# Side-chain replacements in an antibody Fv modeled against a DUF4286 protein

The starting design was an antibody Fv positioned along a β-strand of a DUF4286 domain-containing protein from an Acidobacteriota bacterium. All structures and binding outcomes described here were computed, not measured. Residues are numbered sequentially along each chain, and those labeled heavy or light belong to the antibody.

Target: MLVYEVTVCLQYADEEAFRGFMTEAHIPDIVATGCFDQVSFQRLGEKHFRTQYQALHQEDLDRYLTQHAPQFREDFLKHFPGETEVERQVWTIEQSWS

Starting design: VH: QVQLVQSGAEVKKPGSSVKVSCKASGGTSRALVISWVRQAPGQGLEWMGWIFTKGGITNYAQKFQGRVIITADESSNTAYMELNSLKSEDTAVYYCAKALAYEYDGDEITPDLVFPIWGQGTMVTVSS VL: DIVLTQTPLSLPVSLGDQASISCRSSQSLLDSDGFNVLHWYLQKPGQSPKLLIYKASYRFSGVPDRFSGSGSGTDFTLKISRVEAEDLGVYFCSQDLNPSSVTFGAGTKLELK

Predicted starting complex, target first:
Amino acid sequence: MLVYEVTVCLQYADEEAFRGFMTEAHIPDIVATGCFDQVSFQRLGEKHFRTQYQALHQEDLDRYLTQHAPQFREDFLKHFPGETEVERQVWTIEQSWS
Amino acid sequence: QVQLVQSGAEVKKPGSSVKVSCKASGGTSRALVISWVRQAPGQGLEWMGWIFTKGGITNYAQKFQGRVIITADESSNTAYMELNSLKSEDTAVYYCAKALAYEYDGDEITPDLVFPIWGQGTMVTVSS
Amino acid sequence: DIVLTQTPLSLPVSLGDQASISCRSSQSLLDSDGFNVLHWYLQKPGQSPKLLIYKASYRFSGVPDRFSGSGSGTDFTLKISRVEAEDLGVYFCSQDLNPSSVTFGAGTKLELK
Repeated sequence: MLVYEVTVCLQYADEEAFRGFMTEAHIPDIVATGCFDQVSFQRLGEKHFRTQYQALHQEDLDRYLTQHAPQFREDFLKHFPGETEVERQVWTIEQSWS
Repeated sequence: QVQLVQSGAEVKKPGSSVKVSCKASGGTSRALVISWVRQAPGQGLEWMGWIFTKGGITNYAQKFQGRVIITADESSNTAYMELNSLKSEDTAVYYCAKALAYEYDGDEITPDLVFPIWGQGTMVTVSS
Repeated sequence: DIVLTQTPLSLPVSLGDQASISCRSSQSLLDSDGFNVLHWYLQKPGQSPKLLIYKASYRFSGVPDRFSGSGSGTDFTLKISRVEAEDLGVYFCSQDLNPSSVTFGAGTKLELK
């Protein structure tokens, strides 16, 4: 299992507009691709957000990154042009407890 | 909001080096893309290079490759620009400037090299 | 390097006039994301440059709406609908299509007649 992690620091974007876009459009549309089995949207203080997209297999993440991510990135940038700083990284889940 | 404060004016002899500091404070980011831009008296703006303060990733203008060294101290949130082998034509105001935005994937940094925030400038005079 | 040519180099105006400044690029500034990466700054005497417009047409936070940018590809325009005294100074365009090669135009001086 893998976690695709996207951290967004808001620079000039309105925080309420960003939260609305993410929860009402962007993340639901990404979930609809079927590439991820769990998604969480998290906040660290003001203007600092993270979305974690869990993929069961590398092939699911690869499908997202090649077939879907470019359009979602482009749409995001057109909604918040130069208004955010974005960091991306991929985690491999070594073990989980429940 | 981020503020950039630069070190004071310097007078240098030809053949020497100068190192200008740029301290960042405030803002919501843990990392910055800082560019250095100079302006000779009565002239336009000339971009020199940038640094991404996380991991010290740099990119230099071809004209300055081999003469400029841009570094950062992440603990003090300070970027530095060192220009070597100074000549009289290097007399200029040197600015640091924060890039508008960036995307970082752990390997590649894609900055928007648009500068909403500038330091106050540092005059460097090179004379015999 | 991409050359940016600004016209005119000097633009005398009266307060309240409309002003229009051109920036022409030696190459298309359309990036792979569909943005025209041409930006506009104002530099007043003794001051650092101030960002006005980025990516051809996006007005930076706090910039008055009398400033507008337009254009695509190689030809770009900055317009000021009603010039005020605080708008006087030197206007620069810049581009960042290649992150190894940021360039600026030579400037347009907006000054009183």

In CDR-H3, heavy Tyr102 and Tyr104 paired backbone to backbone with the target strand at Val86 and Arg88, while heavy Glu103 formed salt bridges with target Arg73 and Arg88. Heavy Lys98 and Lys54 engaged the strand's Glu85 and Glu87, respectively, and CDR-H1 hydrogen-bonded near target Gln11. Light Phe35, Tyr54 and Tyr58 gathered around target Pro81, and light Asp33 reached Arg73 on the adjoining helix.

## 1. Heavy Pro116→Gly

The first step evaluated heavy Pro116→Gly, and the resulting Fv was predicted to bind far more loosely than the starting design. This CDR-H3 proline had rested against target Tyr12, whereas glycine made no stable contact. The pose shifted: heavy Leu100 also left Tyr12, and heavy Lys54 lost its salt bridge to target Glu87, although new contacts formed elsewhere. In this setting, the added flexibility may have let the loop settle less favorably. The starting design remained the best design so far.

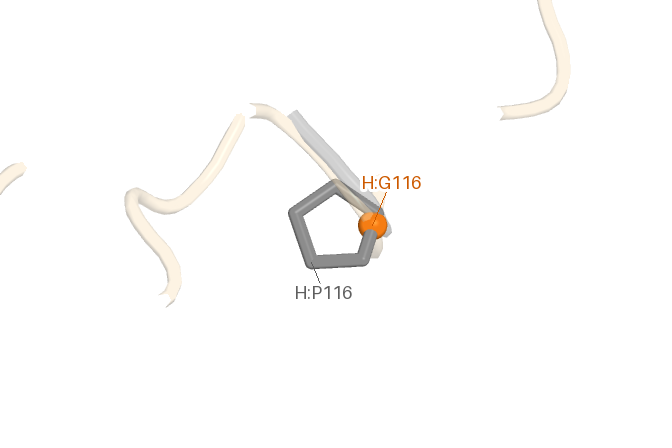
Heavy Pro116→Gly, with the earlier binder overlaid on the new pose and no target residue near enough to draw; close-ups show old side chains in gray, new ones in orange and target residues in blue. Here and below, any dashes link polar atoms that lie close in one sampled model; the text counts only contacts that most of the models share.

## 2. Heavy Asp105→Leu/light Asp33→Glu

The heavy Asp105→Leu/light Asp33→Glu variant looked like a large setback in the prediction. Heavy Asp105 had only grazed target Arg88, and leucine packed against Arg88 and Gln89. Light Glu33 preserved the salt bridge to target Arg73, but light Phe35 lost contact with target Pro81. These modest changes did not explain so large a decline, and neither replacement was kept.

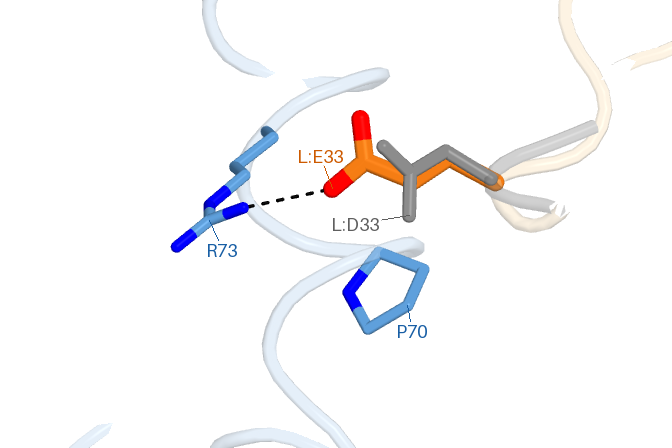
Light Asp33→Glu beside target Pro70 and Arg73, with the earlier binder overlaid on the new pose.

## 3. Heavy Tyr102→Arg

Heavy Tyr102→Arg produced much weaker predicted binding. Tyrosine had lain against target Glu85 and Glu87 and hydrogen-bonded to the latter. Arginine kept the backbone bond to target Val86 but packed against Leu77, forming no salt bridge with either glutamate. Heavy Ser29 also lost its hydrogen bonds to target Gln11 and Glu85. A flexible, charged chain seemed a poor substitute for a flat ring on this strand, and tyrosine stayed.

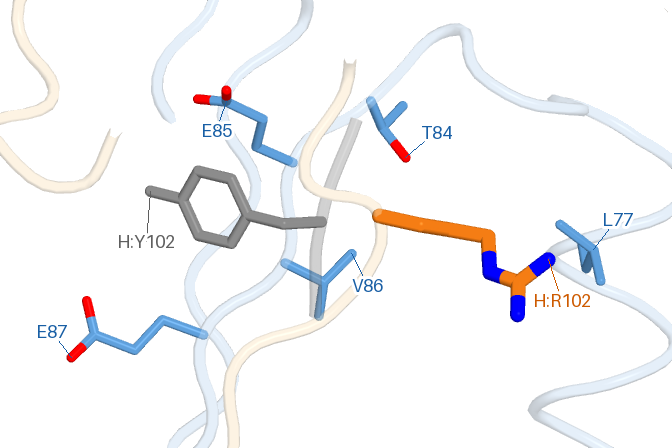
Heavy Tyr102→Arg with target Leu77, Glu85, Val86 and Glu87.

## 4. Heavy Arg30→Pro/Tyr104→Ser

When heavy Arg30→Pro/Tyr104→Ser was modeled, it appeared to leave binding about the same. Both arginine and proline at position 30, in CDR-H1, lay at the margin of the interface. Ser104 gave up the ring's packing on target Glu87 but retained the backbone bonds to Val86 and Arg88, suggesting that this position worked mainly through its main chain. The pair was not carried forward.

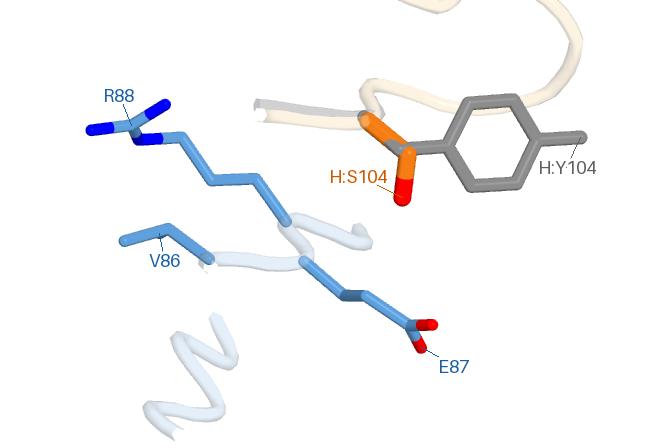
Heavy Tyr104→Ser opposite target Val86, Glu87 and Arg88.

## 5. Heavy Tyr102→His

Under heavy Tyr102→His, predicted affinity held roughly steady. Histidine still packed against target Glu85 and paired with the Val86 backbone, but lacked tyrosine's contacts with Glu87. An aromatic ring over Glu85 therefore seemed to matter more than reaching Glu87. The best design so far was unchanged.

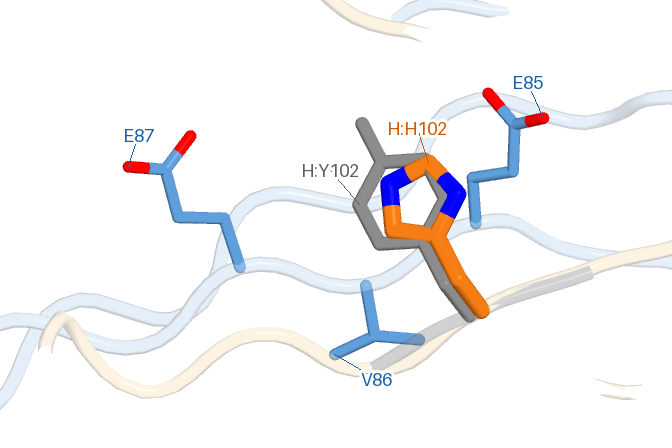
Heavy Tyr102→His next to target Glu85, Val86 and Glu87.

## 6. Heavy Lys54→Arg/light Tyr54→Trp

This step evaluated heavy Lys54→Arg/light Tyr54→Trp, which was predicted to bind far less tightly than the best design so far. Arginine maintained the CDR-H2 salt bridge to target Glu87. At the light framework position, tryptophan spread over target Leu77, Pro81 and Gly82, but lost the hydrogen bond that tyrosine had made to the Pro81 backbone. That loss or the added bulk could have been responsible, although the replacements were not tested separately. Both were discarded.

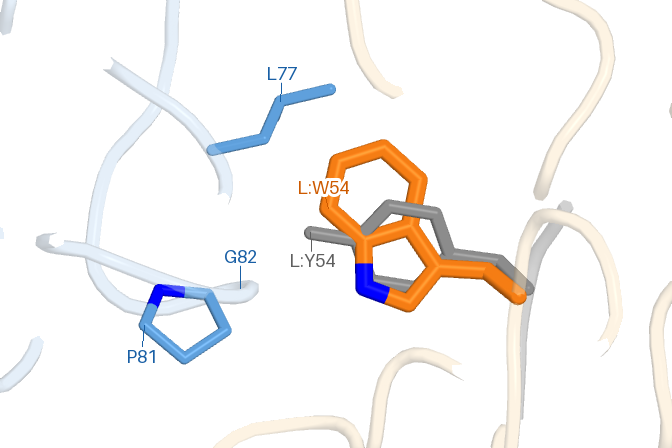
Light Tyr54→Trp near target Leu77, Pro81 and Gly82, with the earlier binder overlaid on the new pose.

## 7. Heavy Ser29→Gly/Asp105→Pro

The heavy Ser29→Gly/Asp105→Pro variant looked far worse computationally and could not be placed reliably on the target. Glycine removed the side chain from a residue that had hydrogen-bonded to target Gln11 and Glu85. Proline, which restricts the backbone and has no amide hydrogen, was introduced next to the segment pairing with target Arg88. Either could have disrupted the interface, and neither was retained.

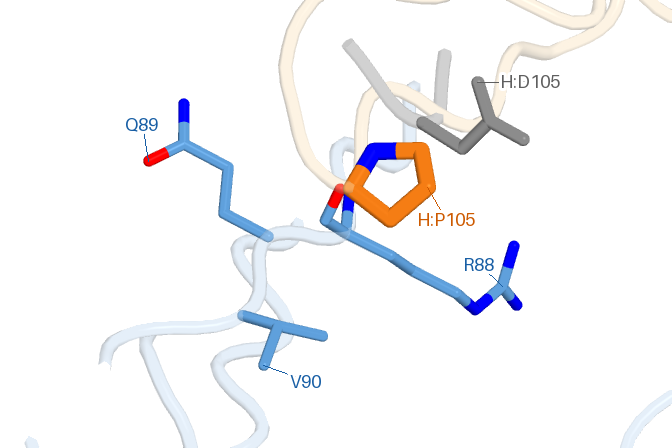
Heavy Asp105→Pro with target Arg88, Gln89 and Val90.

## 8. Heavy Glu103→Tyr

Heavy Glu103→Tyr yielded weaker binding in the model. Glutamate had bridged target Arg73 and Arg88. Tyrosine packed against Val86 and Arg88 and hydrogen-bonded to Arg88, but no longer engaged Arg73. Light Tyr54 also lost its bond to the target Pro81 backbone. A neutral ring apparently could not replace a negative charge between these arginines, so glutamate remained.

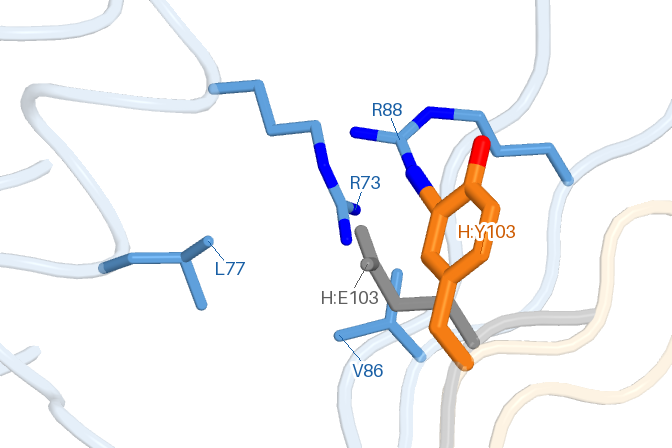
Heavy Glu103→Tyr among target Arg73, Leu77, Val86 and Arg88.

## 9. Light Phe60→Trp

Light Phe60→Trp, in CDR-L2, was modeled next and appeared to impair binding. Phenylalanine had packed against target Tyr12, whereas tryptophan met Gln11 and Gly82 in a shifted pose. Heavy Ser29 exchanged its bonds to target Gln11 and Glu85 for one to Glu87, and heavy Lys54 lost its salt bridge. The larger ring may not have fit beside Tyr12 without moving the Fv. It was not adopted.

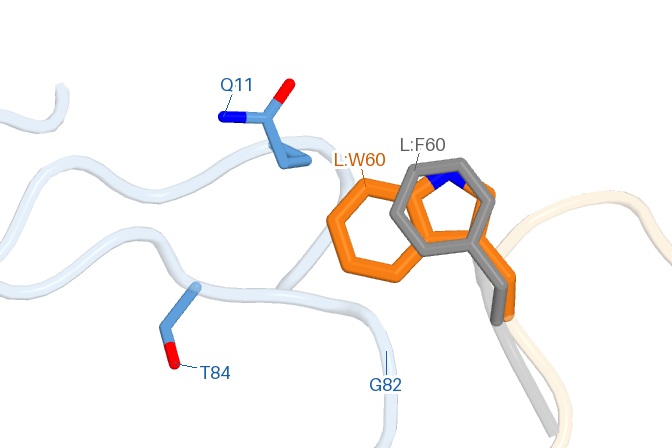
Light Phe60→Trp near target Gln11, Gly82 and Thr84, with the earlier binder overlaid on the new pose.

## 10. Light Tyr58→Phe

Under light Tyr58→Phe, predicted affinity fell sharply, and the bound position became uncertain. This CDR-L2 tyrosine had packed against target Pro81, and the replacement removed only its hydroxyl. No hydrogen bond to the target had been identified for that group, so the contacts left the result unexplained. Tyrosine was kept.

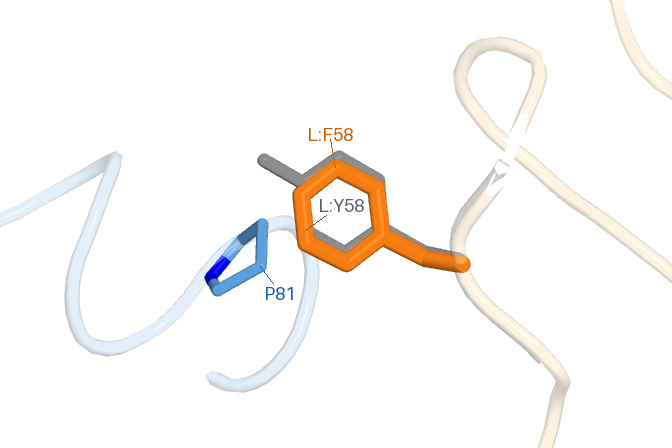
Light Tyr58→Phe beside target Pro81, with the variant overlaid on the earlier design's pose.

## 11. Light Asp33→Gly

Evaluation of light Asp33→Gly gave an Fv predicted to bind more loosely than the best design so far. The CDR-L1 salt bridge to target Arg73 disappeared, and glycine merely brushed Glu74. As in step 8, the cost was consistent with Arg73 favoring acidic partners. Aspartate stayed in place.

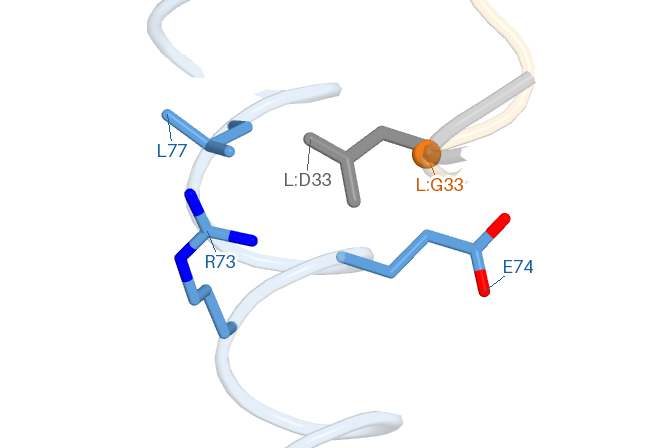
Light Asp33→Gly facing target Arg73, Glu74 and Leu77.

## 12. Heavy Tyr104→Thr

The heavy Tyr104→Thr variant looked essentially neutral in the prediction. Threonine, a residue common in β-strands, preserved the backbone pairing with target Val86 and Arg88 and the packing on Glu87. It added a hydrogen bond to the Arg88 backbone, as did heavy Gly106, without an evident benefit. This supported a mainly backbone role for position 104, and the replacement was not carried forward.

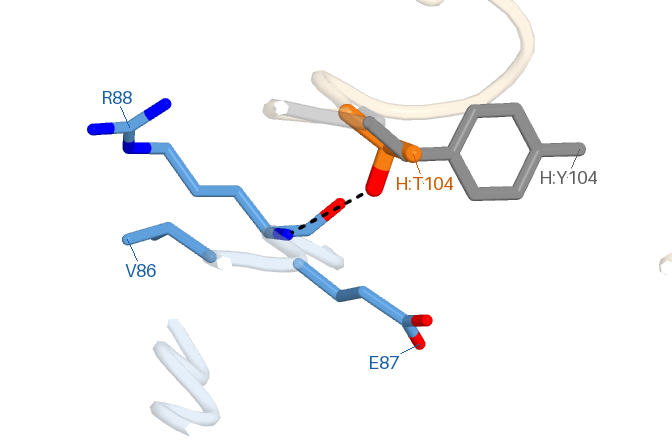
Heavy Tyr104→Thr opposite target Val86, Glu87 and Arg88.

## 13. Heavy Tyr102→Asp

Heavy Tyr102→Asp produced far weaker computed binding, with no dependable model of the complex. It removed the ring that had lain on target Glu85 and Glu87 and put a negative charge in its place. Electrostatic repulsion and lost packing were both plausible causes. The starting design was still the best design so far.

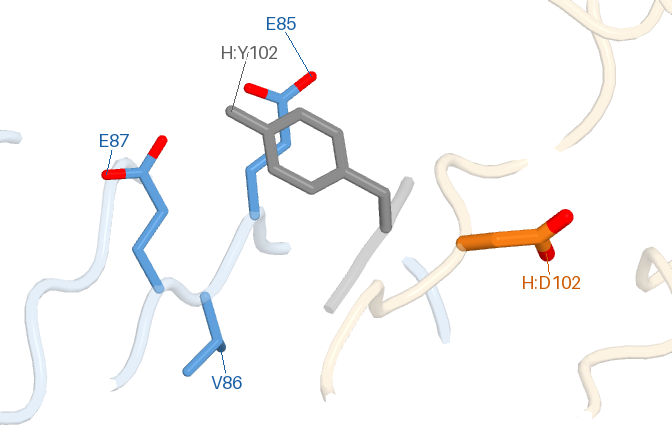
Heavy Tyr102→Asp with target Glu85, Val86 and Glu87.

## 14. Heavy Tyr102→Trp

When heavy Tyr102→Trp was modeled, it appeared to enhance binding. Tryptophan retained the backbone bond to target Val86, packed against both Glu85 and Val86, and hydrogen-bonded to Glu85 instead of Glu87. Its broad ring and NH donor probably suited this surface well. Together with the histidine, arginine and aspartate results, this pointed to a preference for an uncharged aromatic residue. The variant became the best design so far.

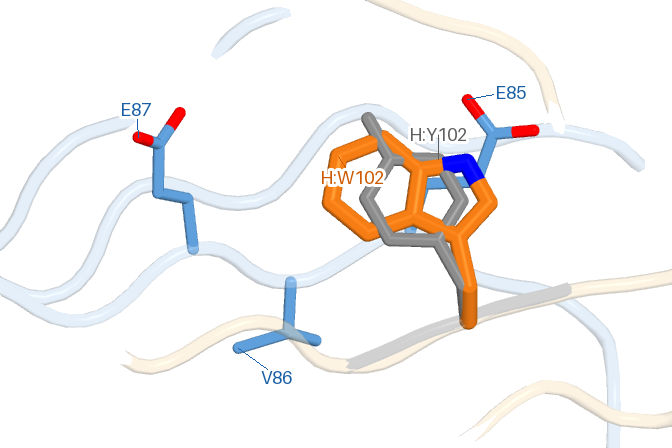
Heavy Tyr102→Trp next to target Glu85, Val86 and Glu87.

## 15. Heavy Ala31→Tyr/Gly106→Tyr

Under heavy Ala31→Tyr/Gly106→Tyr, added to the Trp102 design, predicted affinity rose. Tyr31, like the alanine before it, made only glancing contact. Gly106 had scarcely reached target Arg88, whereas Tyr106 paired with its backbone and packed along Arg88, Gln89 and Val90. Heavy Asp105 gained a salt bridge to Arg88, while heavy Lys54 lost its bridge to target Glu87. Longer coverage of the strand was a plausible explanation, but neither replacement was tested alone. Both entered the best design so far.

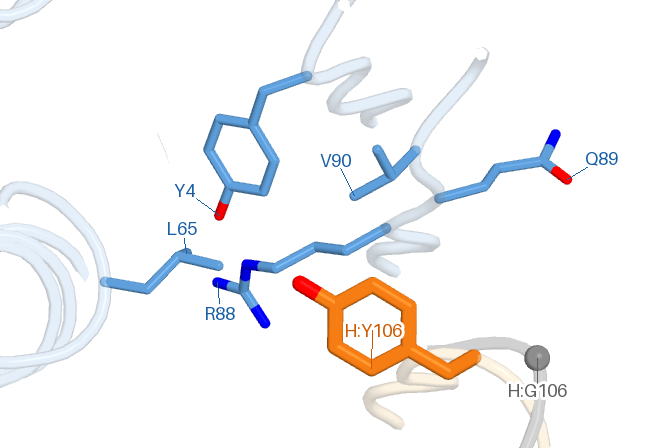
Heavy Gly106→Tyr with target Tyr4, Leu65, Arg88, Gln89 and Val90.

## 16. Heavy Pro116→Gly

Heavy Pro116→Gly was evaluated again, now alongside heavy Tyr31, Trp102 and Tyr106, and was predicted to bind more tightly than the best design so far. As in step 1, the proline's packing on target Tyr12 was lost, but this time the pose held, and light Tyr54 regained packing on target Pro81. The extended strand contacts may have anchored CDR-H3 well enough for flexibility to help, although the contacts alone did not explain the gain. The replacement was kept.

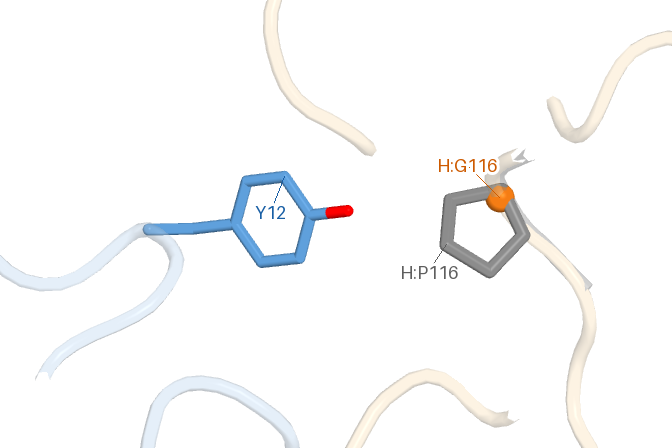
Heavy Pro116→Gly beside target Tyr12.

## Final design and target preferences

The best design overall carried heavy Ala31→Tyr/Tyr102→Trp/Gly106→Tyr/Pro116→Gly and an unchanged light chain. Its interface was modeled with confidence, and its predicted binding was far stronger than that of the starting design.

Final design: VH: QVQLVQSGAEVKKPGSSVKVSCKASGGTSRYLVISWVRQAPGQGLEWMGWIFTKGGITNYAQKFQGRVIITADESSNTAYMELNSLKSEDTAVYYCAKALAWEYDYDEITPDLVFGIWGQGTMVTVSS VL: DIVLTQTPLSLPVSLGDQASISCRSSQSLLDSDGFNVLHWYLQKPGQSPKLLIYKASYRFSGVPDRFSGSGSGTDFTLKISRVEAEDLGVYFCSQDLNPSSVTFGAGTKLELK

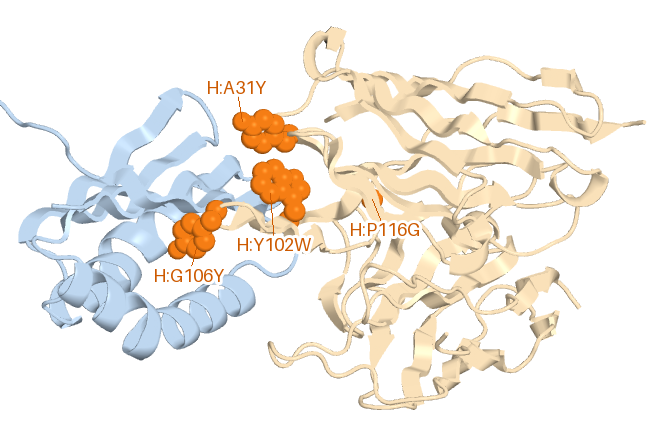
The final complex, with the target in pale blue, the binder in pale orange and side chains that differ from the starting design as orange spheres.

The predictions favored backbone pairing between CDR-H3 and the target strand at Val86 and Arg88. Heavy position 102 called for an uncharged aromatic ring, preferably tryptophan, while position 104 tolerated small polar residues. Heavy Tyr106, introduced together with Tyr31, extended the packing to target Val90. Acidic side chains were favored at heavy 103 and light 33, facing the target's arginines, and heavy Asp105 also met Arg88. Heavy Thr28, Ser29 and Lys98 supplied polar partners for target Gln11 and Glu85. Around target Pro81 and Tyr12, the original light-chain aromatics Tyr54, Tyr58 and Phe60 fared better than any variant that altered them.

The predictions argued against a charged residue at heavy 102, removal of the acids facing target Arg73, tryptophan at light 60 and phenylalanine at light 58. Leucine or proline at heavy 105 and tryptophan at light 54 also warranted caution, although each was tested only in a pair. Glycine at heavy 116 was favored only once the other heavy-chain replacements were in place.